Biochemist: The target is valine--tRNA ligase from Gammaproteobacteria: MKRLEGYRNFCNKLWNASRFVLMNTEDQDCGFNGGEMTLSLADRWILAEFNQTIKAYREALDSFRFDIAAGILYEFTWNQFCDWYLELTKPVMNGGTEAELRGTRHTLVTVLEGLLRLAHPIIPFITETIWQRVKVLCGITADTIMLQPFPQYDASQVDEAALADTEWLKQAIVAVRNIRAEMNIAPGKPLELLLRGCSADAERRVNENRGFLQTLARLESITVLPADDKGPVSVTKIIDAQSC

The starting minibinder is: DNFPDDLYEAVEDNIDKMEEYVFEYYKVKKKGPKADKKELKYYLEKYIEVEKASSKKLEKVFDKYFFN

Structure prediction before any mutation:
Amino acid sequence: MKRLEGYRNFCNKLWNASRFVLMNTEDQDCGFNGGEMTLSLADRWILAEFNQTIKAYREALDSFRFDIAAGILYEFTWNQFCDWYLELTKPVMNGGTEAELRGTRHTLVTVLEGLLRLAHPIIPFITETIWQRVKVLCGITADTIMLQPFPQYDASQVDEAALADTEWLKQAIVAVRNIRAEMNIAPGKPLELLLRGCSADAERRVNENRGFLQTLARLESITVLPADDKGPVSVTKIIDAQSC
Amino acid sequence: DNFPDDLYEAVEDNIDKMEEYVFEYYKVKKKGPKADKKELKYYLEKYIEVEKASSKKLEKVFDKYFFN
Repeated sequence: MKRLEGYRNFCNKLWNASRFVLMNTEDQDCGFNGGEMTLSLADRWILAEFNQTIKAYREALDSFRFDIAAGILYEFTWNQFCDWYLELTKPVMNGGTEAELRGTRHTLVTVLEGLLRLAHPIIPFITETIWQRVKVLCGITADTIMLQPFPQYDASQVDEAALADTEWLKQAIVAVRNIRAEMNIAPGKPLELLLRGCSADAERRVNENRGFLQTLARLESITVLPADDKGPVSVTKIIDAQSC
Repeated sequence: DNFPDDLYEAVEDNIDKMEEYVFEYYKVKKKGPKADKKELKYYLEKYIEVEKASSKKLEKVFDKYFFN
């Protein structure tokens, strides 16, 4: 057998992620020369998630469980970085302030550079090749990724609030997607979402995450209605947000 | 996307050597301050030789998929 199918899929996924990062960060201000940075919820979340991934990955390597270590990197890269984080960057990329753009670009580059170092022992050619482009953005002068310190878990960068807030956001997006499927509505069709019965906390979370919700759930608008309002007669969907 | 297949083809002759040198390097480096500096230098130099031998092909594959 030439190579394991899992490694081929991981290389392809890592390449697609790297291309997205480089296309959105090359020749851009990524915050490595100073300047104000504002990190989005998604930025804080992925940094915290990556920090936990480093911990789990190093534990697997220390136990000589290379199959588990590769699975940990695969799960982070595919499910967290590509499927969620790269999509969650799009509201900032399309409408963020300079500080927000700088913060998200900085996060993209920082996480990718660290991910390449974690993966280098397993897939050395692809990671070295990509890293040679990424190092320029970070101002790294080392000749090879092999010379870089291996990423370490940092207990001071635990961010349980970002993890919890992002879990809520993921569940809200999935809930809207499930409603689309139940109603047989195409995933790409923009919809107007009408919410009735929101608690004050639910309304706050919707307002704080409006850009993420609209982008990832493909919503044209989100309107919070009074509890007794039946809403207009239209193709819009009204859901009871008490459980949200 | 054929990027991983093209990458593998570009380095196929050297991949076993590269994997060996990388594995041995990290195995020695894991010993921390007790790591034999001559062994680290040896495997680093061998890694660099293999990487340089592949670098033009790798750059070509990267450019093919990044700019197109």

Structural biologist: Every structure and binding verdict here comes from computation, not from measurement.

Biochemist: Give me a call on the binder mutant p.Asp5Asn + p.Leu44Phe: keep, cut, or indifferent?

Structural biologist: Cut; predicted binding worsens. Binder Asp5 forms a salt bridge with target Arg8, which the neutral Asn only grazes. Binder Phe44 keeps the leucine's contacts with target Met146 and Leu147 and adds Thr144. The lost charge pair may be the cost, but the bulkier ring could also contribute. The starting design remains the baseline.

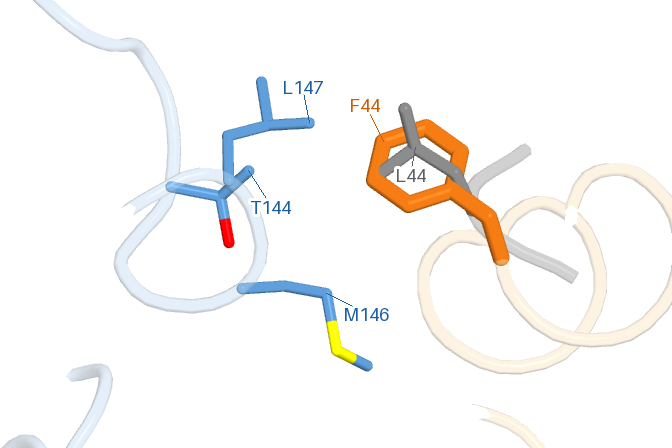
The p.Leu44Phe change beside target Thr144, Met146 and Leu147, with the old side chain gray, the new one orange and target residues blue. Only one of the repeated predictions is pictured each time, with dashes for its possible hydrogen bonds; the description keeps to bonds found in a majority of the models.

Biochemist: Where does p.Leu7Val + p.Phe66Tyr stand relative to the baseline?

Structural biologist: Ahead in predicted binding, so it becomes the baseline. Binder Tyr66 lies against target Trp15, Arg19, Leu22 and Met23, as Phe did, and adds hydrogen bonds to Glu26 and, through its own backbone, Arg19. Binder Val7 retains the contact with target Ile126. The new hydroxyl plausibly helps by reaching a polar partner beside a greasy patch, though the two changes aren't separated.

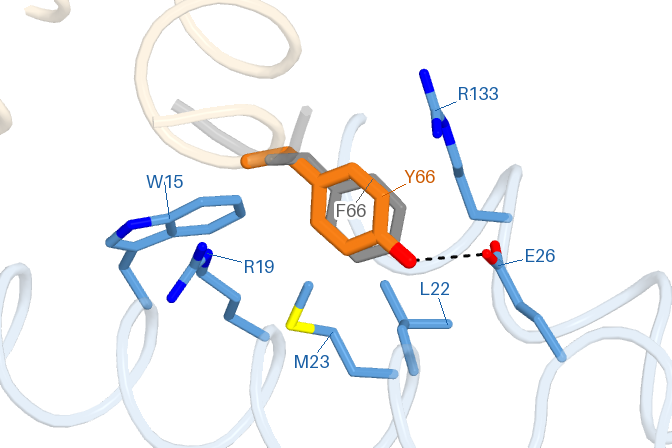
The p.Phe66Tyr change with target Trp15, Arg19, Leu22, Met23 and Glu26.

Biochemist: How does p.Ile15Lys + p.Met18Gly affect the favorability of binding?

Structural biologist: It drops sharply in the prediction, and no reliable bound arrangement emerges. In the baseline, binder Met18 covers target Pro124 and Phe125, while binder Ile15 skims target Arg3 and Phe125. Glycine removes a hydrophobic side chain and tends to destabilize helices, and lysine might repel that arginine, but these explanations are inferences.

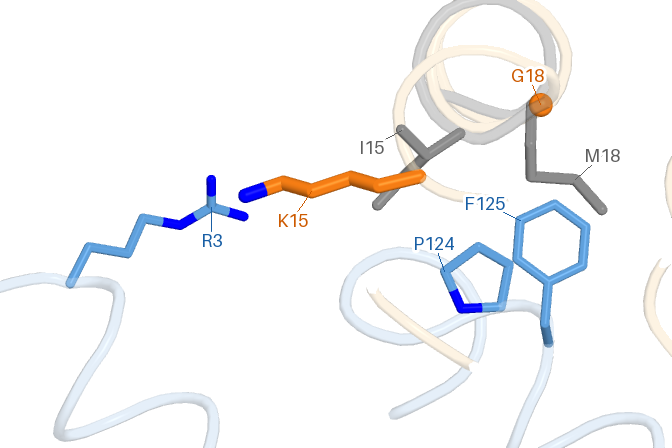
The p.Ile15Lys + p.Met18Gly changes with target Arg3, Pro124 and Phe125.

Biochemist: Is p.Asp1Asn + p.Phe23Met likely to make the binder stickier?

Structural biologist: No, predicted binding is about unchanged, so the baseline stays. Binder Asn1 hydrogen-bonds to target Asn12, which Asp hardly reached, but a bond from an exposed chain end may be worth little. Binder position 23 has no lasting target contact with either side chain.

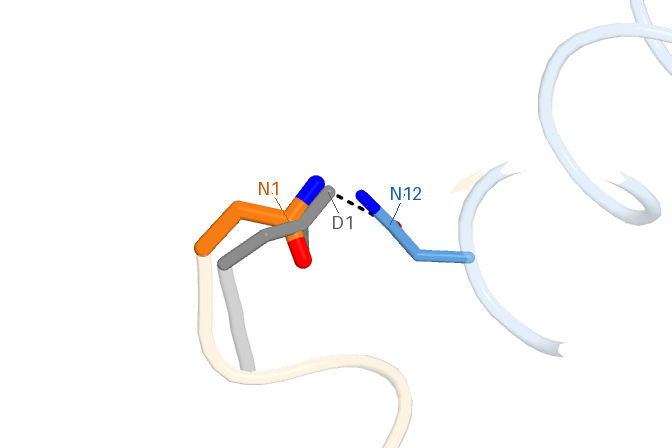
The p.Asp1Asn change with target Asn12.

Biochemist: What's your call on p.Tyr26His + p.Tyr65Glu?

Structural biologist: Cut; modelled binding is far worse, and the binder shifts on the target. Binder Tyr26 hydrogen-bonds to target His120 and nestles against it, Pro121 and Met146; the smaller histidine merely brushes Pro121. Binder Glu65 still meets target Trp15 but loses the backbone hydrogen bond to Arg19. Either tyrosine, or both, may help seat the binder.

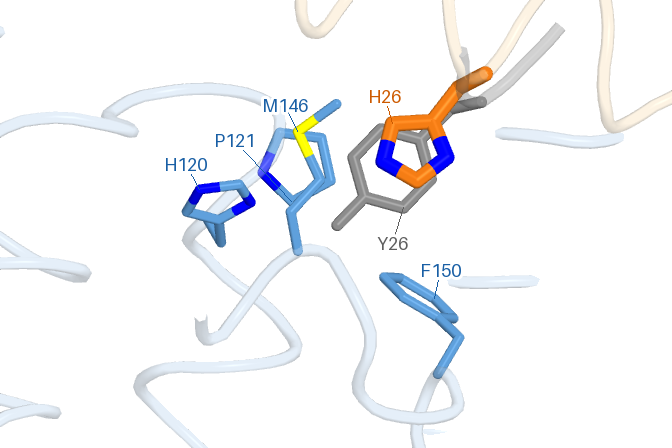
The p.Tyr26His change with target His120, Pro121 and Met146.

Biochemist: How does p.Glu19Trp + p.Leu58Ala compare with the baseline?

Structural biologist: It is predicted to fall far behind. Binder Glu19 scarcely engages the target, whereas Trp19 reaches target Ile122 and Pro124. However, shortening binder Leu58 removes its contact with target Phe125, and binder Tyr26 loses target Met146. The added surface may not repay the lost packing, or the tryptophan may itself fit poorly.

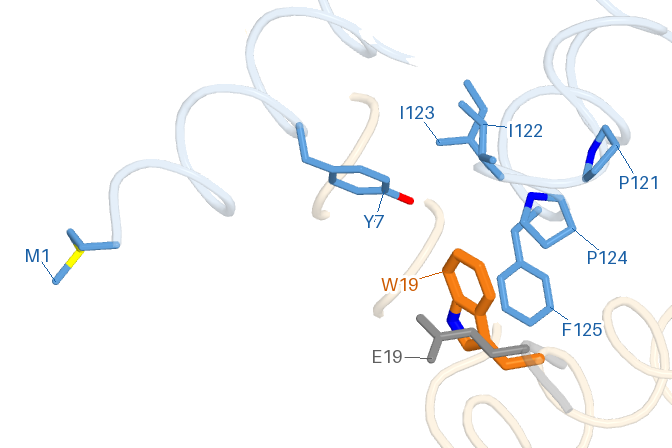
The p.Glu19Trp change with target Ile122, Pro124 and Phe125.

Biochemist: Would p.Val7Phe + p.Glu51Tyr make it stickier?

Structural biologist: Yes, it is predicted to be stickier, and both changes enter the baseline. Binder Phe7 spans target Phe125, Ile126 and Thr129, where valine reached only Ile126. Binder Tyr51 keeps the contact with target Glu128, adds Phe125 and hydrogen-bonds to Thr129. Both rings cover more of a hydrophobic patch, and removing a negative charge beside target Glu128 may also help.

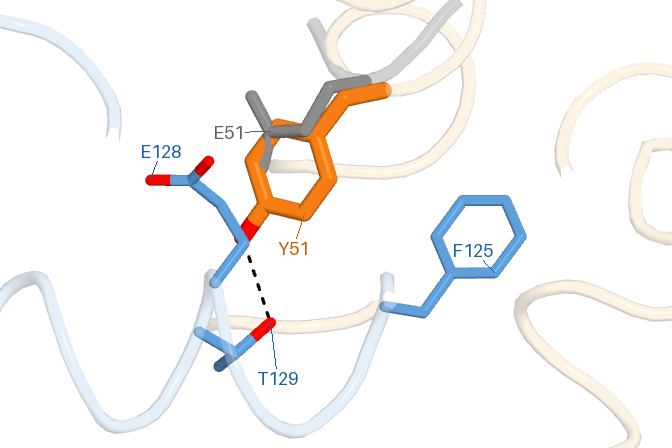
The p.Glu51Tyr change with target Phe125, Glu128 and Thr129.

Biochemist: What does p.Glu19Phe + p.Val22Ile do to the favorability of binding?

Structural biologist: Computed favorability goes down a long way. Binder Phe19 trades a glancing contact with target Arg3 for packing against Ile122 and Pro124. Binder Ile22 keeps target Pro121 and Pro124 and adds Met146. Although binder Lys30 loses target Phe64, the contacts mostly grow, so they don't explain the drop.

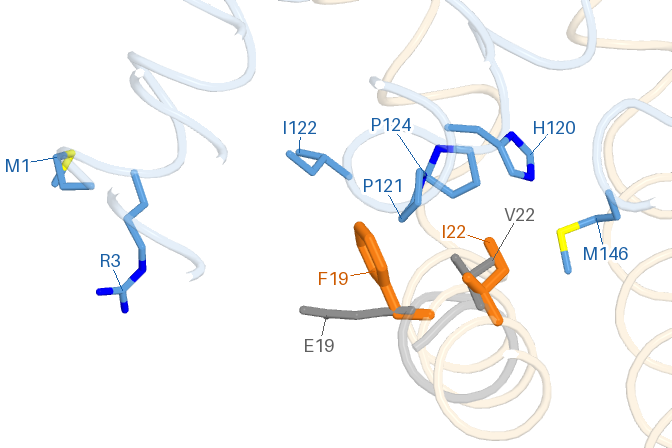
The p.Glu19Phe + p.Val22Ile changes with target Pro121, Ile122, Pro124 and Met146.

Biochemist: Keep, cut, or indifferent for p.Val11Ile + p.Tyr66Phe?

Structural biologist: Cut; binding is expected to weaken. Binder position 11 touches target Phe125 either way. Without the hydroxyl, binder Phe66 cannot hydrogen-bond to target Glu26, and it exchanges contact with Met23 for Arg133. Binder Phe62 also loses target Leu22. That suggests the tyrosine matters, without clearing the isoleucine.

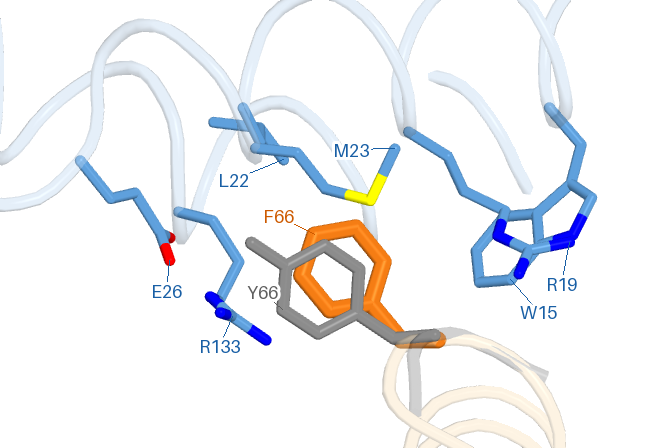
The p.Tyr66Phe change with target Arg19, Met23, Glu26 and Arg133.

Biochemist: Where does p.Ile15Asp + p.Leu58Glu stand?

Structural biologist: Behind the baseline, as modelled. Binder Ile15 makes little contact, while Asp15 hydrogen-bonds to target Tyr7 and the Phe125 backbone and rests against Ile123 and Pro124. But binder Glu58 gives up the leucine's hold on target Phe125, and binder Pro4 loses target Arg8 and Asn12. Those losses may outweigh the new bonds, especially since burying a charge is costly.

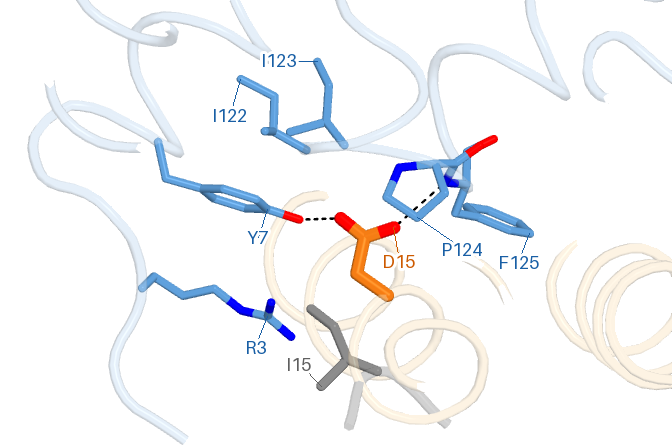
The p.Ile15Asp change with target Tyr7, Ile123, Pro124 and Phe125.

Biochemist: Is p.Asp1Gly + p.Tyr8Phe likely to be stickier?

Structural biologist: No, it is predicted to bind about the same, and isn't carried forward. Neither Asp nor Gly at binder position 1 holds the target steadily. The ring at binder position 8 keeps target Tyr7 and swaps Leu4 for Arg8 and Cys11, apparently an even trade.

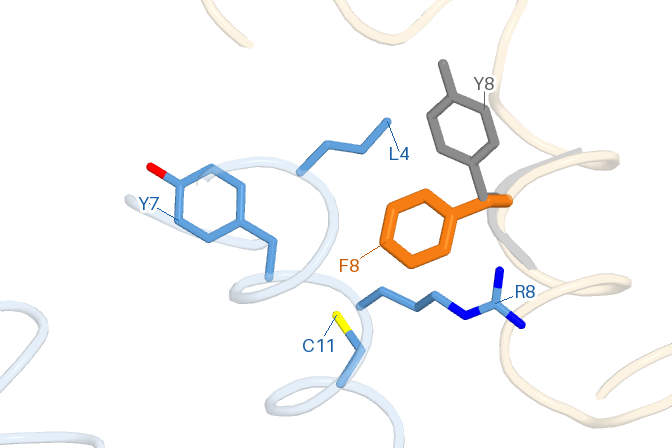
The p.Tyr8Phe change with target Leu4, Tyr7, Arg8 and Cys11.

Biochemist: How is the favorability of binding affected by p.Tyr51Glu + p.Tyr66Phe?

Structural biologist: It is computed to fall steeply. Binder Glu51 loses target Phe125 and the hydrogen bond to Thr129, while staying beside the like-charged Glu128. Binder Phe66 loses target Met23 and the bond to Glu26. The fall exceeds that of the earlier mutant containing p.Tyr66Phe, suggesting that binder Tyr51 makes its own contribution.

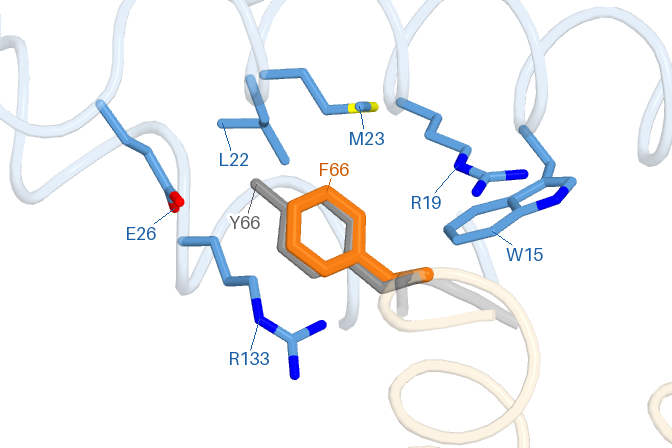
The p.Tyr66Phe change with target Trp15, Leu22, Met23 and Glu26.

Biochemist: Give me a call on p.Met18Ile + p.Tyr66Phe.

Structural biologist: Cut; predicted binding worsens. Binder Ile18 preserves methionine's contacts with target Pro124 and Phe125, while binder Phe66 again lacks those with target Met23 and Glu26. The recurring loss points toward the missing hydroxyl, although a branched residue at binder position 18 could carry its own cost.

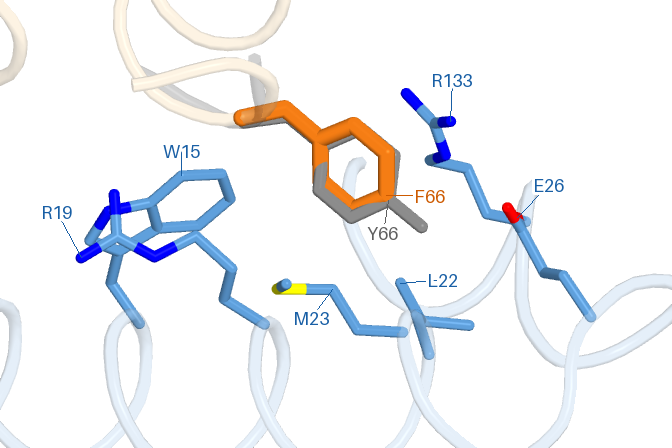
The p.Tyr66Phe change among target Trp15, Arg19, Leu22, Met23 and Glu26.

Biochemist: Where does p.Tyr8Ala + p.Phe67Val land against the baseline?

Structural biologist: About level in predicted binding, so the baseline stands. Binder Ala8 gives up the ring's contacts with target Leu4 and Tyr7, and binder Val67 loses a faint touch on target Arg19. Both aromatic side chains seem dispensable, so a visible contact need not be an important one.

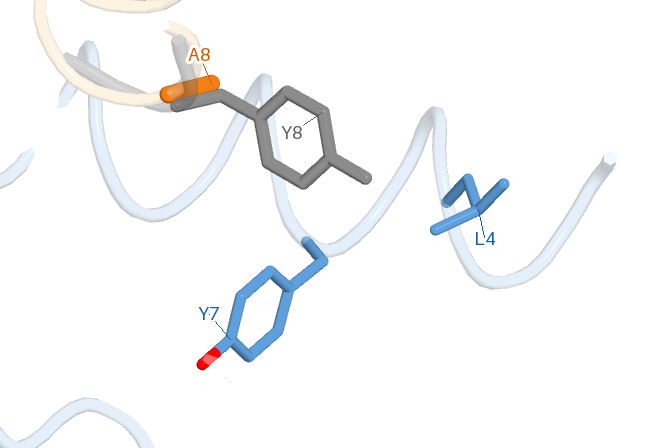
The p.Tyr8Ala change with target Leu4 and Tyr7.

Biochemist: Should p.Tyr25Arg + p.Tyr51Val make the binder stickier?

Structural biologist: No, it is predicted to be far less sticky, with no trustworthy placement on the target. In the baseline, binder Tyr25 leans on target Met146, and binder Tyr51 engages target Phe125, Glu128 and Thr129. Arginine would bring charge to a hydrophobic contact, and valine lacks tyrosine's reach and hydroxyl. Either could be responsible.

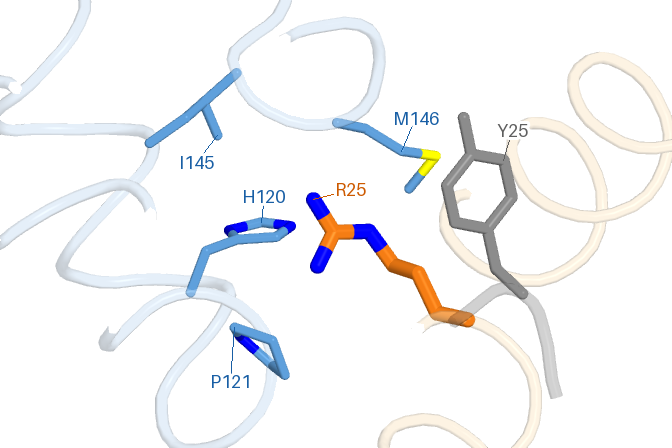
The p.Tyr25Arg change with target His120, Pro121, Ile145 and Met146.

Biochemist: What happens to the favorability of binding with p.Asn14Glu + p.Leu44Phe?

Structural biologist: It goes down greatly in the model. Binder Glu14 loses asparagine's slight contact with target Phe125. Binder Phe44 adds target Thr144 to Met146 and Leu147, but binder Pro4, Tyr26 and Phe62 lose target Arg8, Met146 and Leu22, respectively. Other contacts form, so the size of the drop is hard to explain. Both mutants containing Phe44 fare worse, hinting that the ring fits poorly.

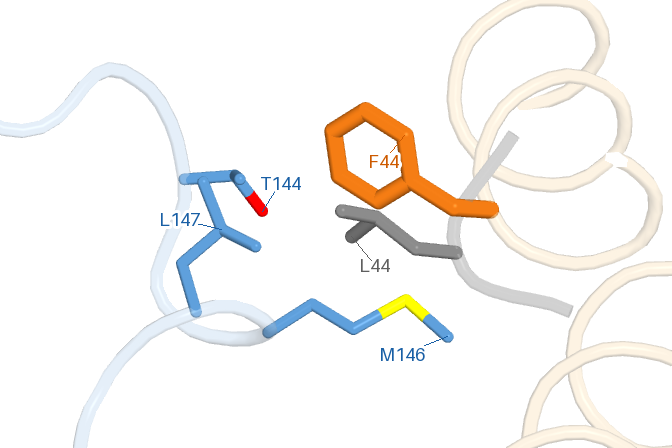
The p.Leu44Phe change with target Thr144, Met146 and Leu147.

Biochemist: Which design comes out best overall?

Structural biologist: The one carrying p.Leu7Phe + p.Glu51Tyr + p.Phe66Tyr relative to the start, with position 7 passing through valine. Its predicted binding is far better than the starting design's, and its interface is modelled with confidence. Its sequence is: DNFPDDFYEAVEDNIDKMEEYVFEYYKVKKKGPKADKKELKYYLEKYIEVYKASSKKLEKVFDKYYFN

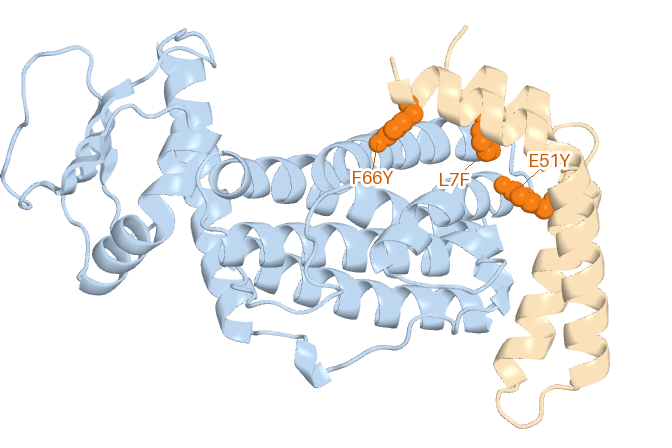
The whole final complex, with the target pale blue, the binder pale orange and the side chains that differ from the start as orange spheres.

Biochemist: So what does this target want from a binder?

Structural biologist: The predictions favor hydrophobic cover around target Phe125, supplied by binder Phe7, Val11, Met18, Tyr51 and Leu58. On one side, binder Phe3, Phe62, Tyr65 and Tyr66 gather around target Trp15. On the other, binder Val22, Tyr25, Tyr26, Leu44 and Tyr47 cover the patch around target His120, Pro121 and Met146. Tyrosine is favored where its ring can pack while its hydroxyl finds a partner, as binder Tyr51 does with target Thr129 and binder Tyr66 with target Glu26. An acid at binder position 5, facing target Arg8, also looks worth keeping.

Because the changes come in pairs, advice on any single position is an inference. Binder positions 1, 8, 23 and 67 appear tolerant. The predictions argue against shrinking or charging the side chains at 18, 25, 26, 51, 58 and 65, and against large aromatic rings at 19 and 44, even when they add contacts.